Mutating an antibody against an XRE family regulator

The surface this antibody Fv covers is a helix and the loop after it, near the N terminus of its target, along with part of the C-terminal tail. The target is a DNA-binding transcriptional regulator of the XRE family, from Eubacteriales.

Target sequence: MAVSYKRLWKLLVDYEMSKADLRKKADIAPNTMTKLRKNEYVAMAILSRICKALDADYGQIMEYVPDDEISDEIIQDGEQR

Starting antibody: VH: QVQLQESGPGLVKPSETLSLTCTVSGFSDSDDFNHWVRQAPGKGLEWLGVIHSFGETYYNTPFTSRLTISVDTSKNQFSLKLSSVTAADTAVYYCARFRLGEDAHWGQGTLVTVSS VL: EIVLTQSPDFQSVTPKEKVTITCRASQSRGSNVHWYQQKPDQSPKLLIKHTDELESGIPSRFSGSGSGTDFTLTINSLEAEDAATYYCQQFYFGLRTFGQGTKLEIK

The predicted pose of the binder on its target:
Amino acid sequence: MAVSYKRLWKLLVDYEMSKADLRKKADIAPNTMTKLRKNEYVAMAILSRICKALDADYGQIMEYVPDDEISDEIIQDGEQR
Amino acid sequence: QVQLQESGPGLVKPSETLSLTCTVSGFSDSDDFNHWVRQAPGKGLEWLGVIHSFGETYYNTPFTSRLTISVDTSKNQFSLKLSSVTAADTAVYYCARFRLGEDAHWGQGTLVTVSS
Amino acid sequence: EIVLTQSPDFQSVTPKEKVTITCRASQSRGSNVHWYQQKPDQSPKLLIKHTDELESGIPSRFSGSGSGTDFTLTINSLEAEDAATYYCQQFYFGLRTFGQGTKLEIK
């Protein structure tokens, strides 16, 4: 998938908000949360609910990743670890 | 009722690895955010990093190559390892637990001295 | 890199006075600033979350304000036990940074 939700997880750390807290506040099904963790596409309606729950814009929760940048060399255990 | 306590060696030799453990007593669920903060003598607070209880970690930029934070949920512990220490790493080390909607909890701090 | 600069570094104050401590961020932080109090030989204590949300058990003489790059901690009618060092902390996409601290002493 050509999307990353790494910014979303970093934003949750800022608020001391767990993934379970987000799921409840944005009314997200567990299967949809799994897709988010795997950097898979989800419906825009889901992303809009997340933005509302966090008072955030789409660019604060996701970013475009070109296909040539989502190789194993780009996806690394680093600063985020 | 949640309480945190740092433990580990108070003296570490230069170039070795500083290793500390924070033990959490009183139950806290696996959704906690567990931080390490240090303070060199007479200096200000310095945030080192955080681990979410599912193992996701975030480190302060200067420490990304030397610092490892880990969690052992079976022991209600989270740990810090800082490699290749120098005298500049002499500090009081604090662990802290945060969760949205709950009071923050801090350990008492433990002094680690880096000296020959 | 986000830098937080507090002002003043040190202030000697008289009890019952109003005290203002400022924190300036090098980049806009919205409301993503906390304030901590630390007394000698003690762990830091969270006073204010998210710029202006007073933590449980903290006296109402403490308040916070600000947005963007400029943040303020105010102590209305200082008490002797408020002699401490105060730190602002910002958080931004998983990174947290403390200001250098402001030490308050009682005259």
């Amino acid at each position: 998938m050509a999307v990353s939700y790494k910014r979303l997880w970093k934003l949750l750390v800022d608020y001391e908000m767990s993934k379970a807290d987000l799921r409840k506040k944005a009314d997200i099904a567990p299967n949809t949360m799994t897709k988010l963790r795997k950097n898979e596409y989800v419906a825009m309606a889901i992303l809009s609910r997340i933005c509302k729950a966090l008072d955030a814009d789409y660019g604060q929760i996701m970013e475009y990743v070109p296909d040539d940048e989502i190789s194993d060399e780009i996806i690394q255990d680093g600063e985020q670890r | 009722q949640v309480q945190l306590q740092e433990s580990g060696p108070g003296l570490v030799k230069p170039s070795e690895t500083l290793s500390l453990t924070c033990t959490v007593s009183g139950f806290s669920d696996s959704d906690d955010f567990n931080h390490w903060v240090r303070q060199a003598p007479g200096k200000g607070l310095e945030w080192l990093g955080v681990i979410h209880s599912f193992g996701e970690t975030y480190y302060n930029t200067p420490f990304t190559s030397r610092l490892t934070i880990s969690v052992d949920t079976s022991k209600n512990q989270f740990s810090l390892k800082l490699s290749s220490v120098t005298a500049a790493d002499t500090a009081v080390y604090y662990c802290a637990r945060f969760r949205l909607g709950e009071d923050a909890h801090w350990g008492q701090g433990t002094l680690v001295t880096v000296s020959s | 890199e986000i830098v937080l600069t507090q002002s003043p570094d040190f202030q000697s104050v008289t009890p019952k006075e109003k005290v203002t401590i400022t924190c300036r961020a090098s980049q806009s932080r919205g409301s993503n600033v906390h304030w901590y109090q630390q007394k000698p030989d003690q762990s830091p204590k969270l006073l204010i979350k998210h710029t202006d949300e007073l933590e449980s058990g903290i006296p109402s003489r403490f308040s916070g304000s600000g947005s963007g790059t400029d943040f303020t901690l105010t102590i209305n009618s200082l008490e002797a036990e408020d002699a401490a060092t105060y730190y602002c902390q910002q958080f931004y996409f998983g990174l947290r940074t403390f200001g250098q601290g402001t030490k308050l002493e009682i005259k």

All structures and binding outcomes here are computed predictions, not laboratory measurements. Antibody residues carry the prefix VH or VL and are numbered sequentially along each chain; residues without a prefix belong to the target. Each variant is made from, and compared with, the best design so far.

Is VH F33E + VH Y58F + VL R96K predicted to enhance affinity, reduce it, or be neutral? VH F33 lies against V13, E16 and M17, and VH Y58 against K10, V13 and Q80. VL R96 hydrogen-bonds to the V13 backbone and forms a salt bridge with E16.

Reduce it. The model finds no reliable placement for this variant. A carboxylate beside E16 may be repelled, and lysine may not reproduce arginine's bonds, but the mutations cannot be judged separately.

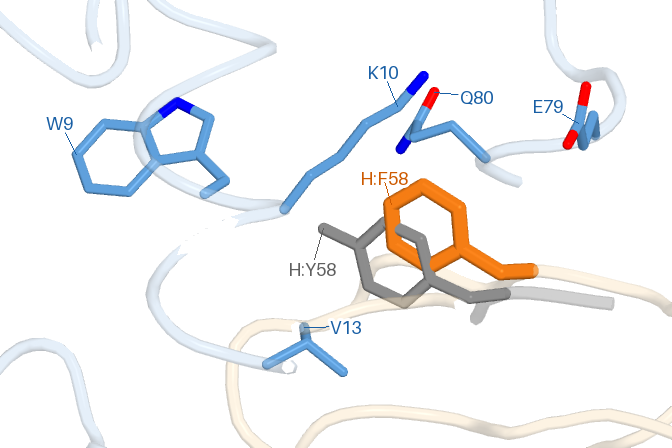
VH Y58F on the earlier pose near K10, V13 and Q80, with the old side chain gray, the new one orange and target residues blue. Dashes in these pictures mark polar contacts in a single prediction; the text follows the consensus of the predictions, so the two can differ.

Up, down, or flat: predicted binding after VH S53D? The serine has no steady contact with the target.

Up, by a lot, and the mutation is kept. The aspartate rests against S18, hydrogen-bonds to the K19 backbone and pairs with that lysine's charge, which probably anchors CDR-H2. Nearby, VH H52 gains contacts with L12, V13 and M17.

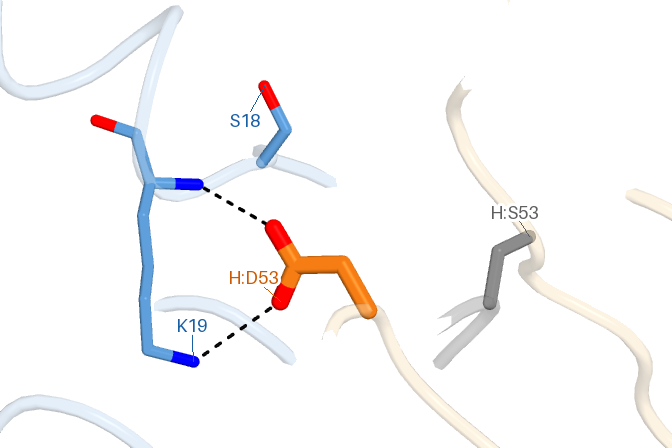
VH S53D beside S18 and K19, with the old binder laid onto the new pose.

Should I expect VH F33L + VH H52D + VH E56D to leave binding intact, or change it? VH F33 touches E16, M17 and S18. VH H52 touches L12 and V13 and bonds to the M17 backbone, while VH E56 pairs with K19.

Expect a change for the better; all three carry forward. VH L33 fits against V13, E16 and S18. VH D52 forms a salt bridge with K19, and VH D56 with K19 and R37. VH D53 loses its salt bridge but gains a bond to the A20 backbone, and VH H35 now bonds to E16. Short acidic side chains seem to suit this basic patch, though no single mutation can take the credit.

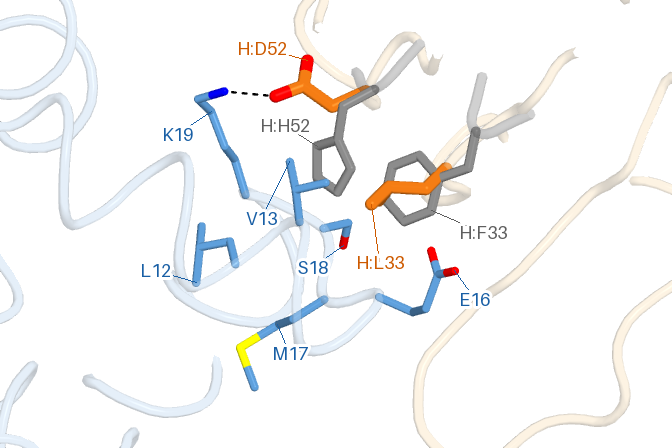
VH F33L and VH H52D with V13, E16, M17, S18 and K19.

Would you classify VH D52H + VH D53S + VH D56E as affinity-enhancing, affinity-reducing, or neutral? Between them, these aspartates pair with K19 and R37 and bond to the backbone of K19 and A20.

Strongly affinity-reducing, in the prediction. With the starting residues restored, VH H52 touches S18, while VH S53 only grazes K19 and VH E56 grazes K6. Losing the acidic grip around K19 is the likely cause.

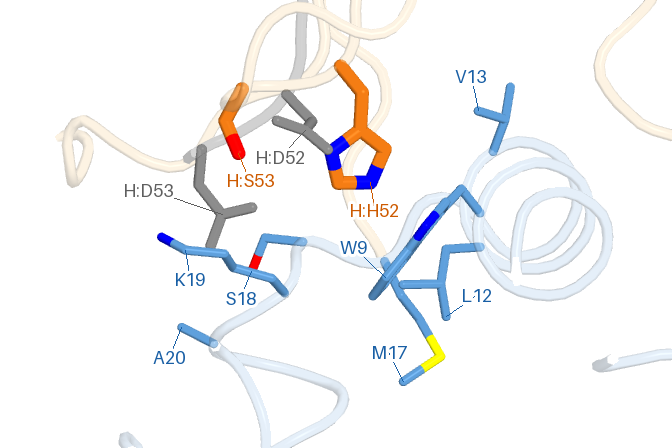
VH D53S and VH D52H near M17, S18, K19 and A20.

Does modelled binding go up, go down, or stay flat after VH Y59Q + VH R99K + VL G94L? VH Y59 brushes E79 and Q80, VH R99 sits near the similarly charged K24, and the VL G94 backbone bonds to D14.

Far down, with no dependable pose. Leucine may not fit where glycine lets CDR-L3 approach the helix, although either VH mutation could contribute.

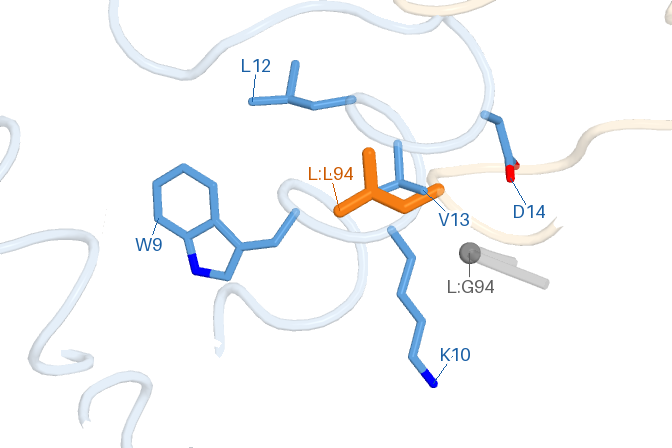
VL G94L on the earlier pose near K10, V13 and D14.

Should I expect binding to stay intact or change with VH D53T + VH Y58H + VL G94Y? VH D53 holds the backbone of K19 and A20, VH Y58 lies against W9 and V13, and VL G94 bonds to D14.

Expect it to become much worse. No convincing complex emerges, so the explanation is tentative: the variant removes a useful aspartate, alters an aromatic contact and again puts bulk in place of the glycine.

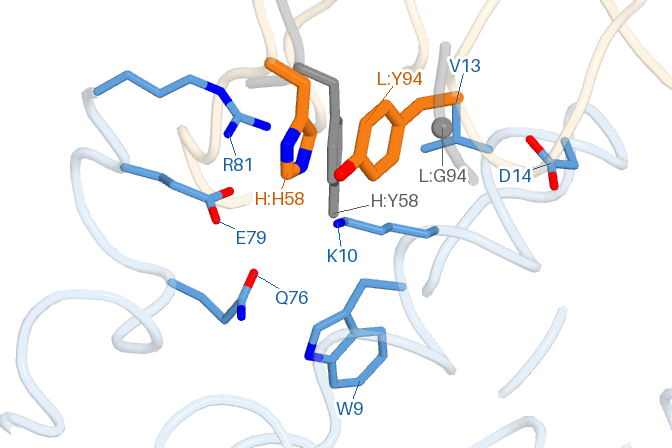
VH Y58H and VL G94Y on the earlier pose near W9, K10, V13 and D14.

Is VH F54D + VL F91A + VL F93N enhancing, reducing, or neutral for predicted affinity? VH F54 lies against K19, M33 and R37, and VL F91 against D14. VL F93 touches K10 and bonds to D14 through its backbone.

Enhancing, and all three are kept. VH D54 forms salt bridges with K19 and R37. VL A91 and VL N93 preserve the D14 contacts, and VL N32 gains a bond to the D14 backbone. Charge pairing plausibly serves the basic patch better than a phenyl ring, but the VL mutations may share the credit.

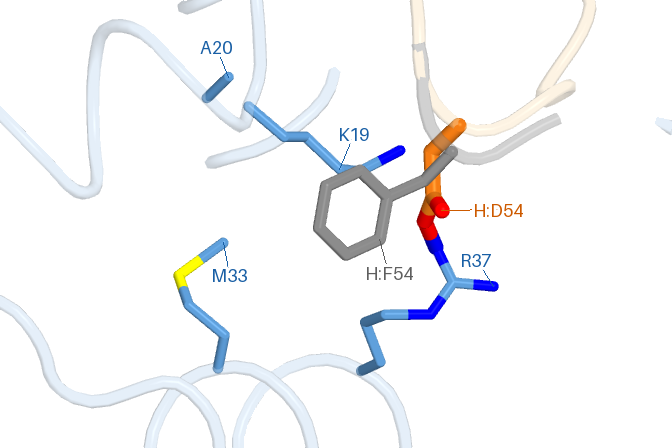
VH F54D with K19, A20, M33 and R37.

Up, down, or flat: computed binding after VL N32L? The asparagine bonds to the D14 backbone and touches Y15.

Flat, so the asparagine stays. Leucine cannot make that hydrogen bond but rests against D14 and Y15, which may compensate.

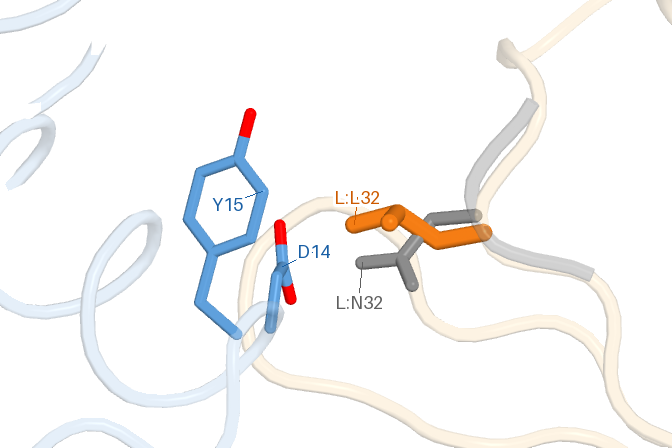
VL N32L beside D14 and Y15.

Should I expect VH D31I + VH D53S + VL N32F to preserve binding or change it? VH D31 bonds to S18 through its backbone, touches A20 and pairs with K24, though it lies near the acidic D21. VH D53 holds the backbone of K19 and A20, and VL N32 contacts D14 and Y15.

Expect a change for the worse. VH I31 and VH S53 make no lasting contact, VL F32 only skims Y15, and VH H35 lets go of E16. Since aspartate alone outperformed serine at VH 53, that reversal probably explains at least part of the loss.

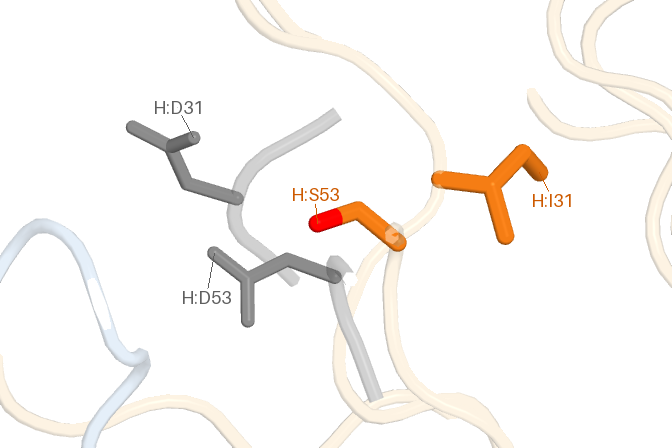
VH D31I and VH D53S, with the old binder laid onto the new pose and no target residue close enough to draw.

How does the model class VL Y92S: affinity-enhancing, affinity-reducing, or neutral? The tyrosine makes only glancing contact with D14.

Neutral, and it is not kept. The serine bonds to D14 through its backbone, while VH contacts with Q80 and R81 drop away. The ring appears dispensable.

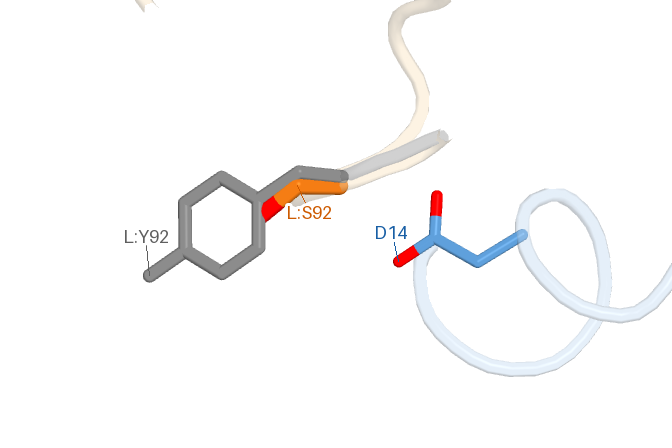
VL Y92S beside D14.

Is predicted binding up, down, or flat after VH S30N? This CDR-H1 serine has no stable partner on the target.

Flat, so the serine stays. Asparagine finds no partner either, suggesting that the position lies outside the working interface.

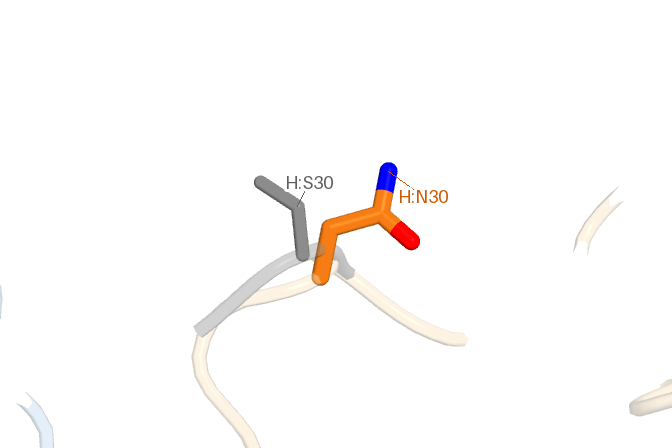
VH S30N, with no target residue close enough to draw.

Should I expect VH L100P + VL S31T + VL Y92S to leave binding intact, or change it? VH L100 shares a backbone hydrogen bond with E16 and touches M17. VL S31 has no steady contact, and VL Y92 grazes D14.

Expect it to stay intact; nothing carries forward. Proline, which has no amide hydrogen, loses the backbone bond but sits against E16 and M17, perhaps making up the difference. VL T31 remains unengaged, and the VL S92 backbone again bonds to D14.

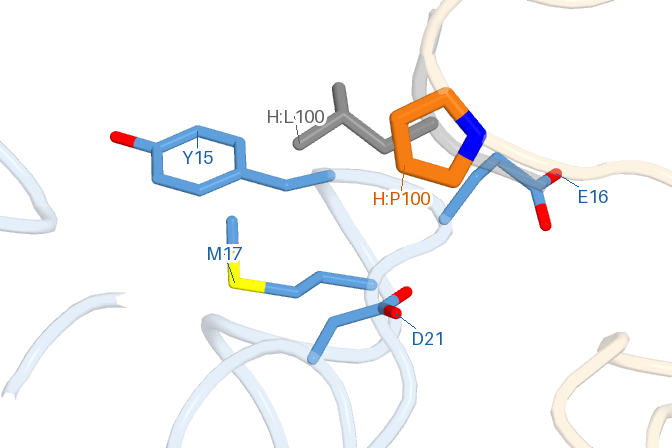
VH L100P with Y15, E16, M17 and D21.

Enhancing, reducing, or neutral: what is VH D32G + VH L100P + VL S31T for computed affinity? Of the old residues, only VH L100 steadily engages the target, at E16 and M17.

Neutral, leaving the best design so far unchanged. Proline again rests on E16 and M17, and the other two positions still lack steady contacts, which probably explains their tolerance.

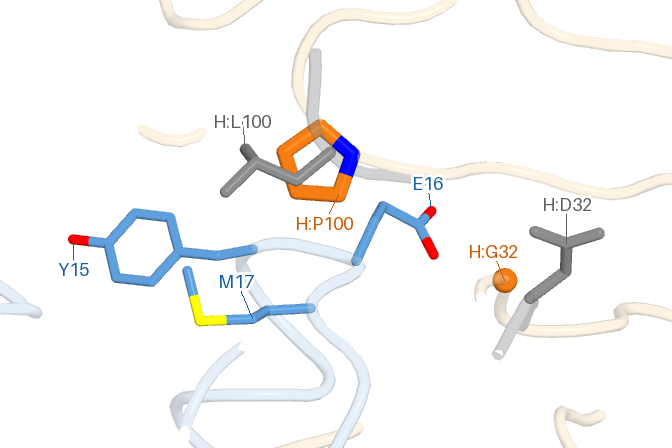
VH L100P and VH D32G, shown with Y15, E16 and M17.

Up, down, or flat: modelled binding after VH F98Y + VL N93W + VL L95K? VH F98 touches E16, the VL N93 backbone bonds to D14, and VL L95 just reaches D14.

Flat, and none is kept. VH Y98 still touches E16, and VL K95 reaches E79. VL W93 retains the backbone bond and spreads over R7, K10, L11 and Q60. The added contacts bring no net predicted gain, and the structure does not make clear why.

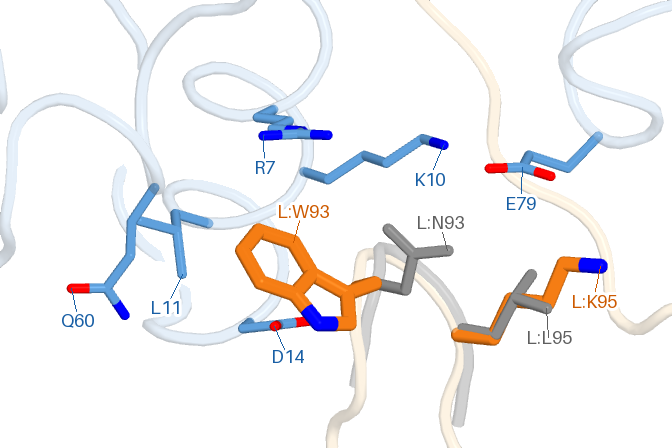
VL N93W and VL L95K with R7, K10, L11, D14, Q60 and E79.

Should I expect binding to hold or change after VH F98A? The phenylalanine lies against E16.

Expect it to hold; the mutation is not adopted. Alanine still touches E16, so a large ring seems unnecessary here.

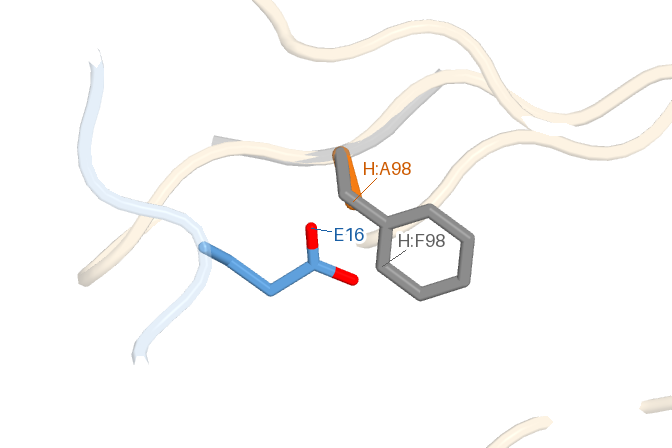
VH F98A beside E16.

Would you class VH D31N + VL N32L + VL N93D as affinity-enhancing, affinity-reducing, or neutral? VH D31 contacts S18 and A20 and sits between the opposite charges of D21 and K24. VL N32 and VL N93 both hydrogen-bond with D14.

Neutral in the prediction, and not kept. VH N31 only brushes those neighbors, VL L32 rests on D14 and Y15, and VL D93 adds a salt bridge with K10 while keeping its backbone bond. Losing the attraction to K24 may be offset by that bridge or by less repulsion from D21.

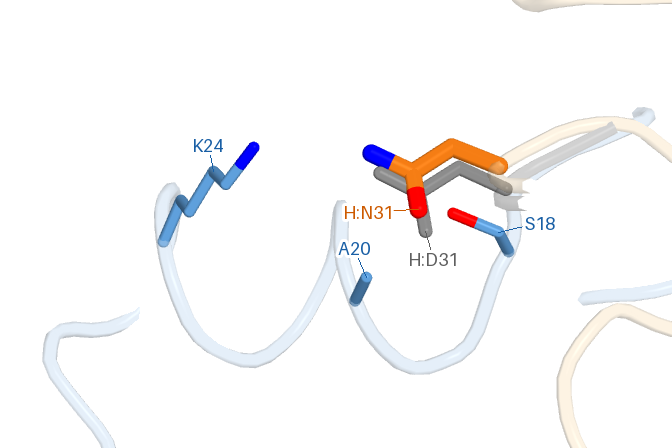
VH D31N with S18, A20 and K24.

Does predicted binding rise, fall, or stay flat after VH R99G + VL Y92F + VL G94A? VH R99 pairs with D21 while lying near K24, VL Y92 skims D14, and the VL G94 backbone bonds to D14.

It falls sharply, and the model cannot place the antibody with confidence. Every variant replacing VL G94 behaves this way, hinting that even a methyl group is unwelcome there. The lost arginine could also matter.

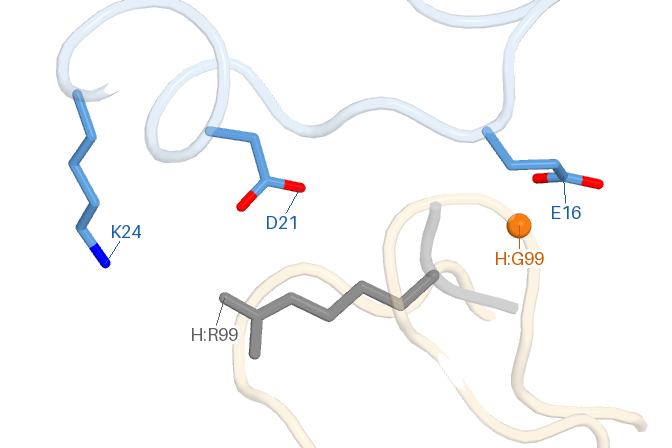
VH R99G on the earlier pose near E16, D21 and K24.

Which design is best overall? It carries VH F33L + VH H52D + VH S53D + VH F54D + VH E56D + VL F91A + VL F93N. It is predicted to bind far better than the start, with a confidently modelled interface.

Final antibody: VH: QVQLQESGPGLVKPSETLSLTCTVSGFSDSDDLNHWVRQAPGKGLEWLGVIDDDGDTYYNTPFTSRLTISVDTSKNQFSLKLSSVTAADTAVYYCARFRLGEDAHWGQGTLVTVSS VL: EIVLTQSPDFQSVTPKEKVTITCRASQSRGSNVHWYQQKPDQSPKLLIKHTDELESGIPSRFSGSGSGTDFTLTINSLEAEDAATYYCQQAYNGLRTFGQGTKLEIK

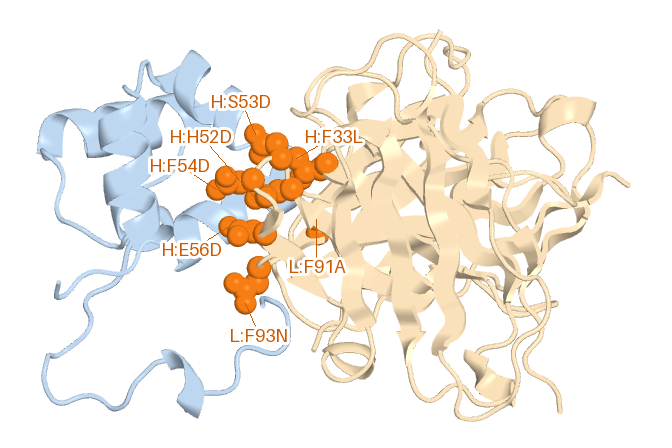
The final complex, with the target pale blue, the antibody pale orange and side chains that differ from the start as orange spheres.

What does this target want from a binder? The predictions favor short acidic side chains in CDR-H2. Aspartate at VH 53, holding the backbone of K19 and A20, has the clearest support. Aspartates at VH 52, 54 and 56 meet the basic patch of K19 and R37, though each arrived with other mutations.

Along V13 to E16, they favor keeping hydrophobic contact from VH L33 and VH Y58, hydrogen bonding from VH H35, and the positive VL R96 opposite E16. D14 is held by the CDR-L3 backbone, with glycine at VL 94. There is more freedom at VH 30, 32, 98 and 100 and at VL 31, 32, 92, 93 and 95, where substitutions can leave predicted binding about level.

The predictions argue against stripping the acids from CDR-H2. On the weaker evidence of combined mutations without a reliable pose, they also disfavor replacing VL G94, putting an acid at VH 33, or disturbing VH Y58, VH R99 or VL R96.